# Tuning a minibinder against PTS ascorbate transporter subunit IIB

The surface this binder covers on bacterial PTS ascorbate transporter subunit IIB centres on a helix bearing leucine and methionine side chains. A glycine-rich loop leads into the helix, another loop lies alongside, and charged residues line the edges.

The target sequence is: MKITVVCGNGLGTSLMMEMSIKSILKDLSVSADVDHVDLGSAKGTPSDIYVGTKDIAEQLAAQSVAGKIVALENMIDKKAMRERLSVVLTELGAL

The 65-residue starting binder is: SFNVERFMRRKLSEKQREEAKEIIIDFLEDHGVSVSPSLSLAEVLRIFHRNEPDEFRRLVREMLQ

Co-folded model of the target and the binder:
Amino acid sequence: MKITVVCGNGLGTSLMMEMSIKSILKDLSVSADVDHVDLGSAKGTPSDIYVGTKDIAEQLAAQSVAGKIVALENMIDKKAMRERLSVVLTELGAL
Amino acid sequence: SFNVERFMRRKLSEKQREEAKEIIIDFLEDHGVSVSPSLSLAEVLRIFHRNEPDEFRRLVREMLQ
């Protein structure tokens, strides 16, 4: 399973989001590769899940990426990320 | 580490800074570095810099560019 954090403008915190996702996956006992790309590279980077802010998520949807899209209001919100990531992981059969 | 802490104080709410601290502590613990949650964000960032310098440099690059 591959999860890709898609970077945009703002706080520049793709590392923080990656670290948060890795912590959540450990808590849920889910194995996945977590990486990051900028928005311009997202379509060329196949992933099961794409994670980003709401604006980034809308742009990913417009690009018709094949993976599930998880949107957050900001990149430093582990509780909201856990809730939304758990829904998508369940849909994919990883939970 | 001072520049990143100053940036976080300017751009993040107190709640966001506390969440960032917890995320960094969790990352450090995954890499075998035990960190007390009672430490300040500045102290946690210094430990991060000392123990995981490559990831710390990425944090600096992402936040200060």
């Amino acid at each position: 399973m591959k999860i890709t954090v898609v970077c945009g403008n703002g706080l520049g915190t793709s590392l923080m989001m990656e670290m948060s996702i890795k912590s959540i996956l450990k808590d849920l006992s889910v194995s996945a590769d977590v990486d990051h790309v900028d928005l311009g590279s997202a379509k060329g980077t196949p992933s099961d899940i794409y994670v980003g802010t709401k604006d980034i998520a809308e742009q990913l949807a417009a690009q018709s990426v094949a993976g599930k899209i998880v949107a957050l209001e900001n990149m430093i919100d582990k509780k909201a990320m856990r809730e939304r990531l758990s829904v998508v992981l369940t849909e994919l059969g990883a939970l | 580490s001072f520049n990143v802490e100053r940036f976080m104080r300017r751009k993040l709410s107190e709640k966001q800074r506390e969440e960032a601290k917890e995320i960094i502590i969790d990352f450090l613990e995954d890499h075998g570095v035990s960190v007390s949650p009672s430490l300040s964000l500045a102290e946690v960032l210094r430990i991060f810099h000392r123990n995981e310098p490559d990831e710390f440099r990425r944090l600096v690059r992402e936040m200060l560019q």

All structures and outcomes here come from computation, and no affinity has been measured. Each variant is compared with the parent sequence, meaning the best design so far.

## L12F

True or false: L12F and the parent sequence bind about equally? False; the variant is predicted to bind better. This binder loop residue rests against target Ile76 before and after, and the larger ring may fill the space more fully. L12F is carried forward.

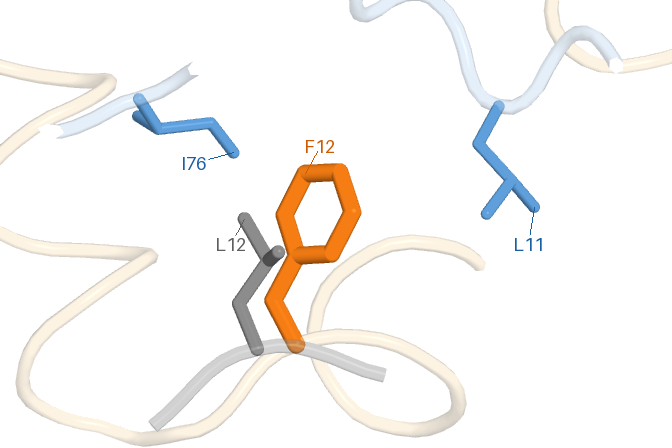
L12F beside target Leu11 and Ile76, with the old side chain gray, the new one orange and target residues blue. Each close-up shows one of several predicted models, with close polar atoms joined by dashes; some don't hold up in repeat predictions, and the text doesn't count them.

## E62D

Does E62D compromise binding? Yes, according to the prediction. In binder helix 4, aspartate still hydrogen-bonds to target Ser14 and Leu15, but loses glutamate's backbone bond to Leu11 and its packing against Leu15. The shorter side chain probably reaches this site less comfortably.

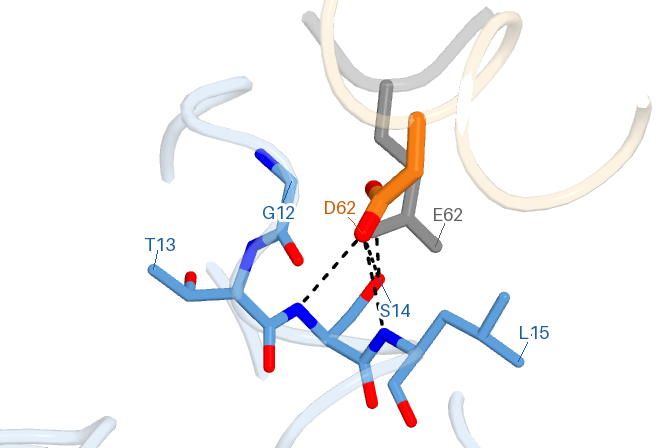
E62D with target Gly12, Thr13, Ser14 and Leu15.

## F7H

Would binding be better or worse after F7H? Worse, as modelled. Phe7 in binder helix 1 leans on target Leu11, while histidine finds no lasting contact. A more polar ring seems a poorer partner for leucine.

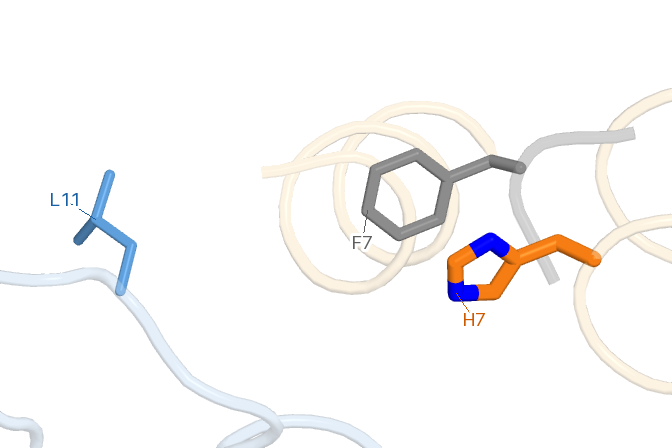
F7H with target Leu11.

## E19L

Does binding go down after E19L? Yes, predicted binding falls. In binder helix 2, leucine keeps the contact with target Ile76 and removes a negative charge near Asp77. That sounds helpful, but binder Arg58 loses target Ser14 and His36 as contacts shift elsewhere, which may outweigh the relief.

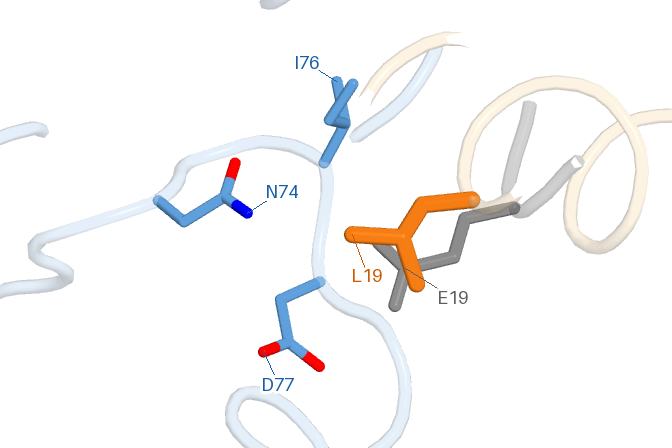
E19L with target Asn74, Ile76 and Asp77.

## R58S

Is R58S deleterious? Yes, it is predicted to be. Arg58 in binder helix 4 forms a salt bridge with target Glu18, hydrogen-bonds to Ser14 and His36, and lies against Leu15. Serine only grazes Leu15, apparently lacking the reach and charge for the rest.

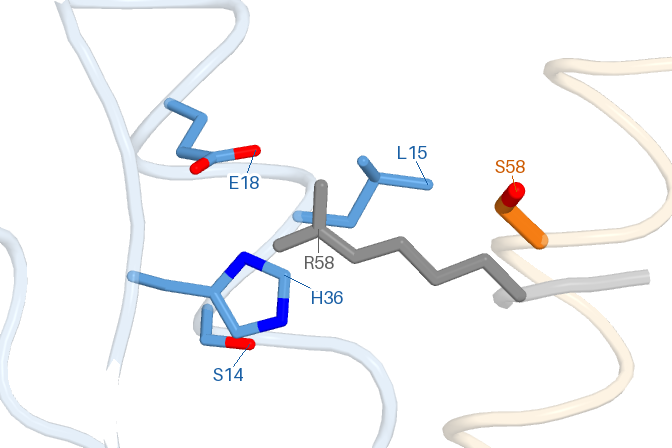
R58S with target Ser14, Leu15, Glu18 and His36.

## R58Q

Does R58Q bind more tightly than the parent sequence? No; computed binding is weaker. Glutamine is long enough to lie against target Leu15 but makes none of arginine's polar contacts, suggesting that packing alone is insufficient here.

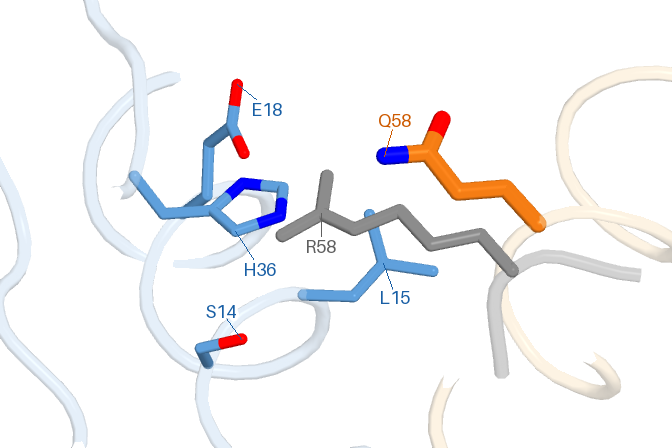
R58Q with target Ser14, Leu15, Glu18 and His36.

## I24Y

True or false: I24Y leaves binding about the same? False; predicted binding is far worse. Both side chains touch target Met16 and Met19 from binder helix 2. Bulky tyrosine may nudge the binder out of position, since its Arg58 loses target Ser14 and His36.

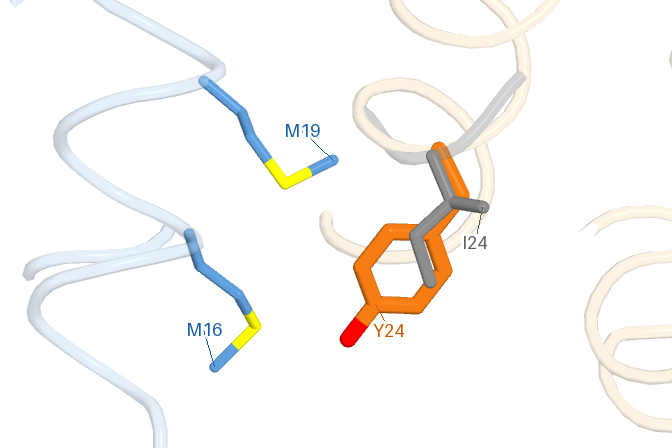
I24Y with target Met16 and Met19.

## E62M

Is binding compromised by E62M? Yes, severely in the prediction, with no reliable placement of the binder. Glutamate hydrogen-bonds to target Ser14 and the Leu15 backbone near the start of a helix, where exposed backbone NH groups typically welcome a negative charge. Methionine offers no equivalent, which likely explains the loss.

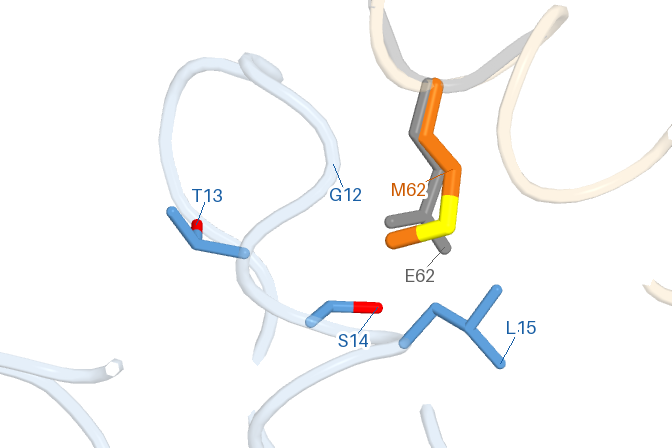
E62M, laid onto the parent sequence's pose, with target Gly12, Thr13, Ser14 and Leu15.

## I23V

Better or worse binding after I23V? Worse, the prediction suggests. Ile23 in binder helix 2 spans target Met16, Met19 and Ile76. Valine, one carbon smaller, keeps the methionines but misses Ile76, so the extra reach appears useful.

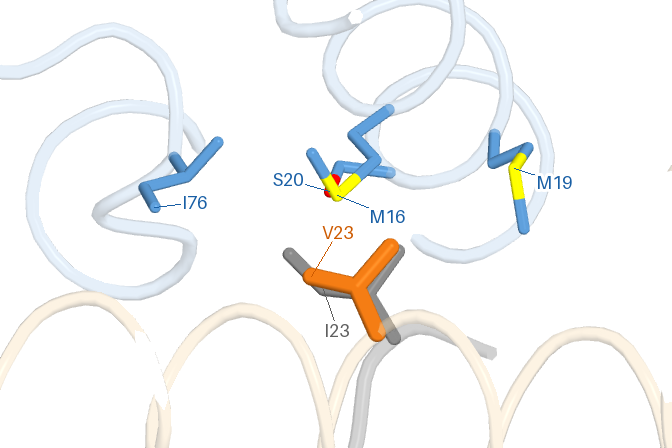
I23V with target Met16, Met19, Ser20 and Ile76.

## L59Y

Does binding drop with L59Y? Yes, predicted binding drops sharply, and the binder's position becomes uncertain. Leu59 in binder helix 4 nestles against target Gly12, Leu15 and Met16, where there is probably no room for tyrosine.

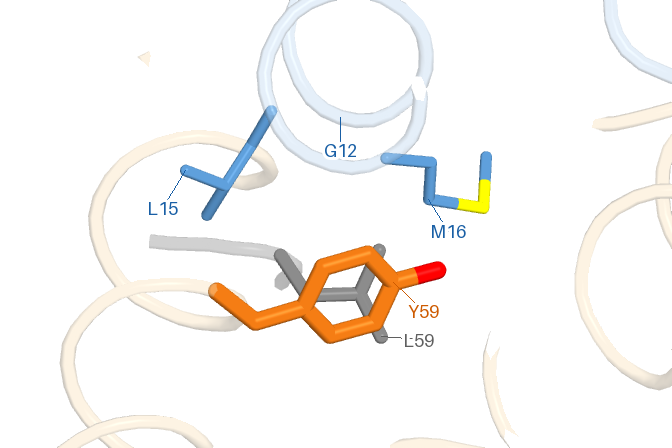
L59Y with target Gly12, Leu15 and Met16.

## M63T

Is M63T harmful to binding? Yes, the computed penalty is large. Met63 in binder helix 4 presses against target Leu11, whereas threonine merely brushes Leu11 and Gly12. A new backbone hydrogen bond between binder Glu62 and target Gly12 apparently cannot replace the long, nonpolar side chain.

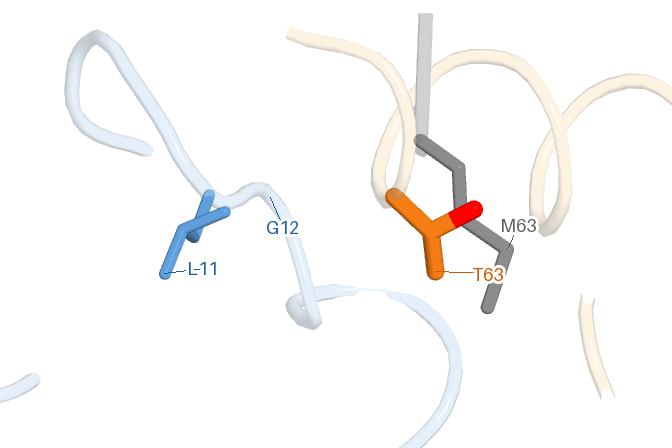
M63T with target Leu11 and Gly12.

## F27W

Does the F27W variant hold the target more tightly? Yes, it is predicted to. The larger ring in binder helix 2 stays on target Met19. Nearby, binder Asp30 gains a hydrogen bond to target Ser23 and packing against Lys26, perhaps outweighing a bond lost between binder Glu62 and target Ser14. F27W joins L12F in the parent sequence.

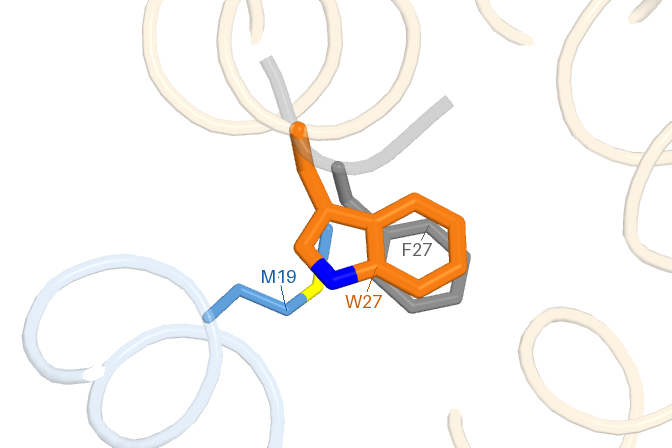
F27W with target Met19.

## W27I

True or false: W27I binds about as well as the new parent sequence? False; it is predicted to bind far worse, with no dependable bound arrangement. Isoleucine is hydrophobic too, but covering target Met19 seems to call for a broad aromatic face.

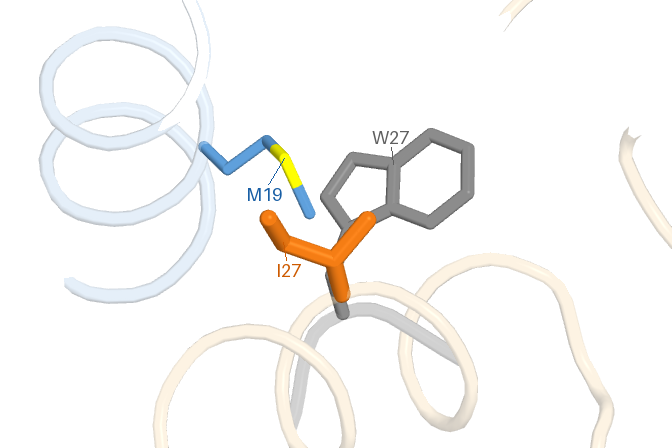
W27I, laid onto the parent sequence's pose, with target Met19.

## E62D alongside Trp27

Does E62D compromise binding now that the binder carries Trp27? Yes, and the predicted loss is large. Aspartate again loses the backbone bond to target Leu11. Binder Met63 also leaves that leucine, and binder Arg58 loses target Ser14 and His36, suggesting that glutamate's length helps position helix 4.

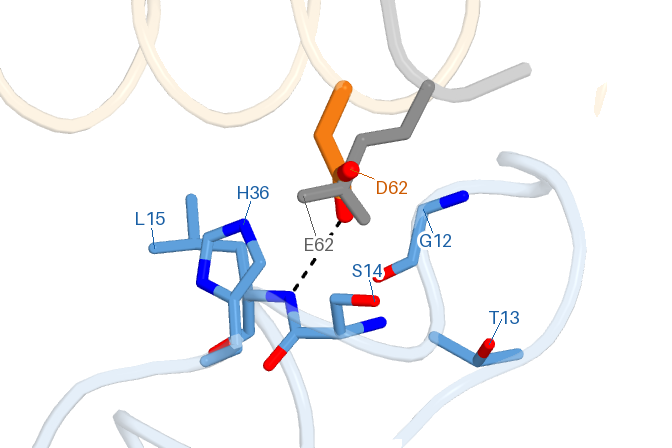
E62D with target Gly12, Thr13, Ser14, Leu15 and His36.

## E55D

Would the binder fare better or worse with E55D? Far worse, as computed. Either residue in binder helix 4 only skims target Leu15. Binder Leu59 loses target Gly12 while binder Glu62 gains a hydrogen bond to target Ser14, but these shifts do not explain so large an effect.

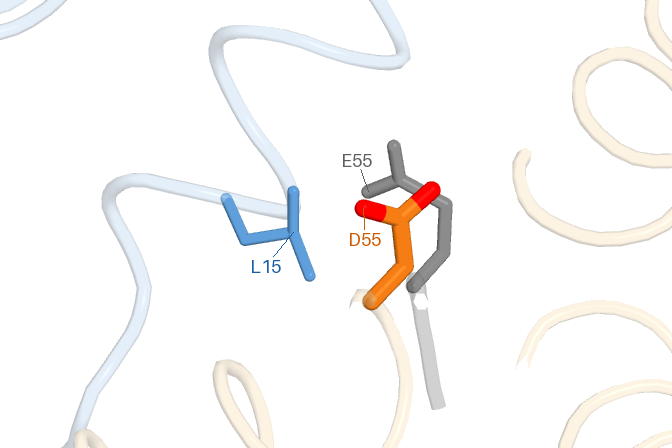
E55D with target Leu15.

## E19Q

Does binding go down after E19Q? No, predicted binding goes up instead. Glutamine keeps the hydrogen bond that glutamate now makes to target Asn74, stays against Ile76, and touches Asp77 without charge repulsion. Given leucine's earlier result, the benefit probably comes from dropping the charge while staying polar. E19Q is kept.

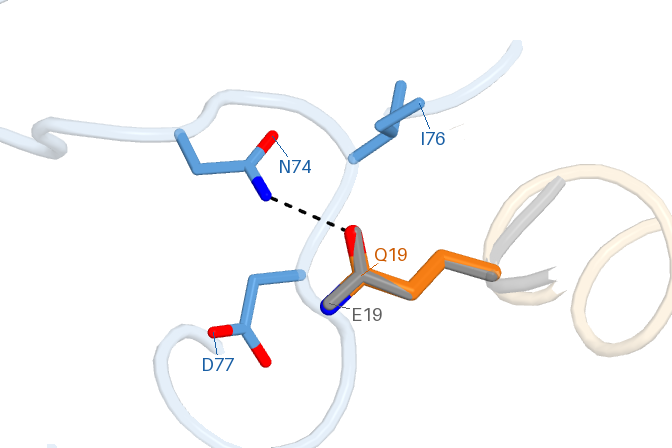
E19Q with target Asn74, Ile76 and Asp77.

## L12F, F27W and E19Q together

The best design carries these three changes and is predicted to bind far better than the starting binder, with a confidently modelled interface.

Its sequence is: SFNVERFMRRKFSEKQREQAKEIIIDWLEDHGVSVSPSLSLAEVLRIFHRNEPDEFRRLVREMLQ

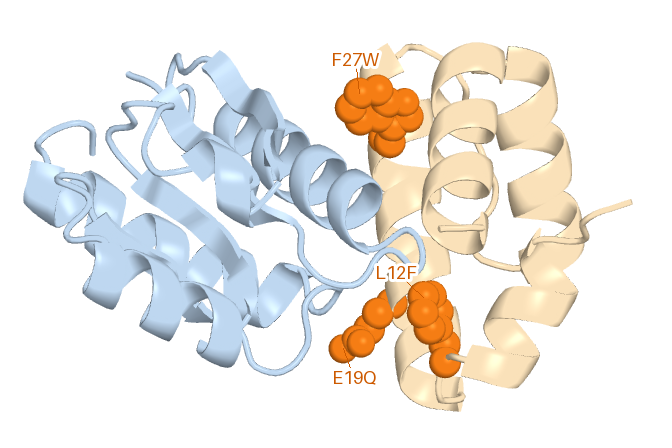
The final complex, with the target pale blue, the binder pale orange and the side chains changed by L12F, E19Q and F27W as orange spheres.

## What this target wants from a binder

The predictions favor hydrophobic side chains of well-matched size over target Met16, Met19 and Ile76: phenylalanine at binder position 12, isoleucine at 23 and a large aromatic at 27. Binder Phe7 and Met63 cover target Leu11, while binder Leu59 fits against target Gly12 and Leu15.

Around that patch, they favor polar groups with suitable reach and charge. Binder Glu62 meets the start of the target helix, binder Arg58 pairs with target Glu18, and a neutral amide at binder position 19 sits by target Asn74 and Asp77. Binder Asp26 and Asp30 form salt bridges with target Lys78 and Lys26, respectively, though no variant tests them directly.

The binder changes to avoid, as modelled, are tyrosine at 24 or 59, histidine at 7, leucine at 19, isoleucine at 27, methionine at 62, and shorter side chains at 23, 58, 62 or 63. Binder Glu55 is also worth keeping, a reminder that light contact with the target does not make a position safe to change.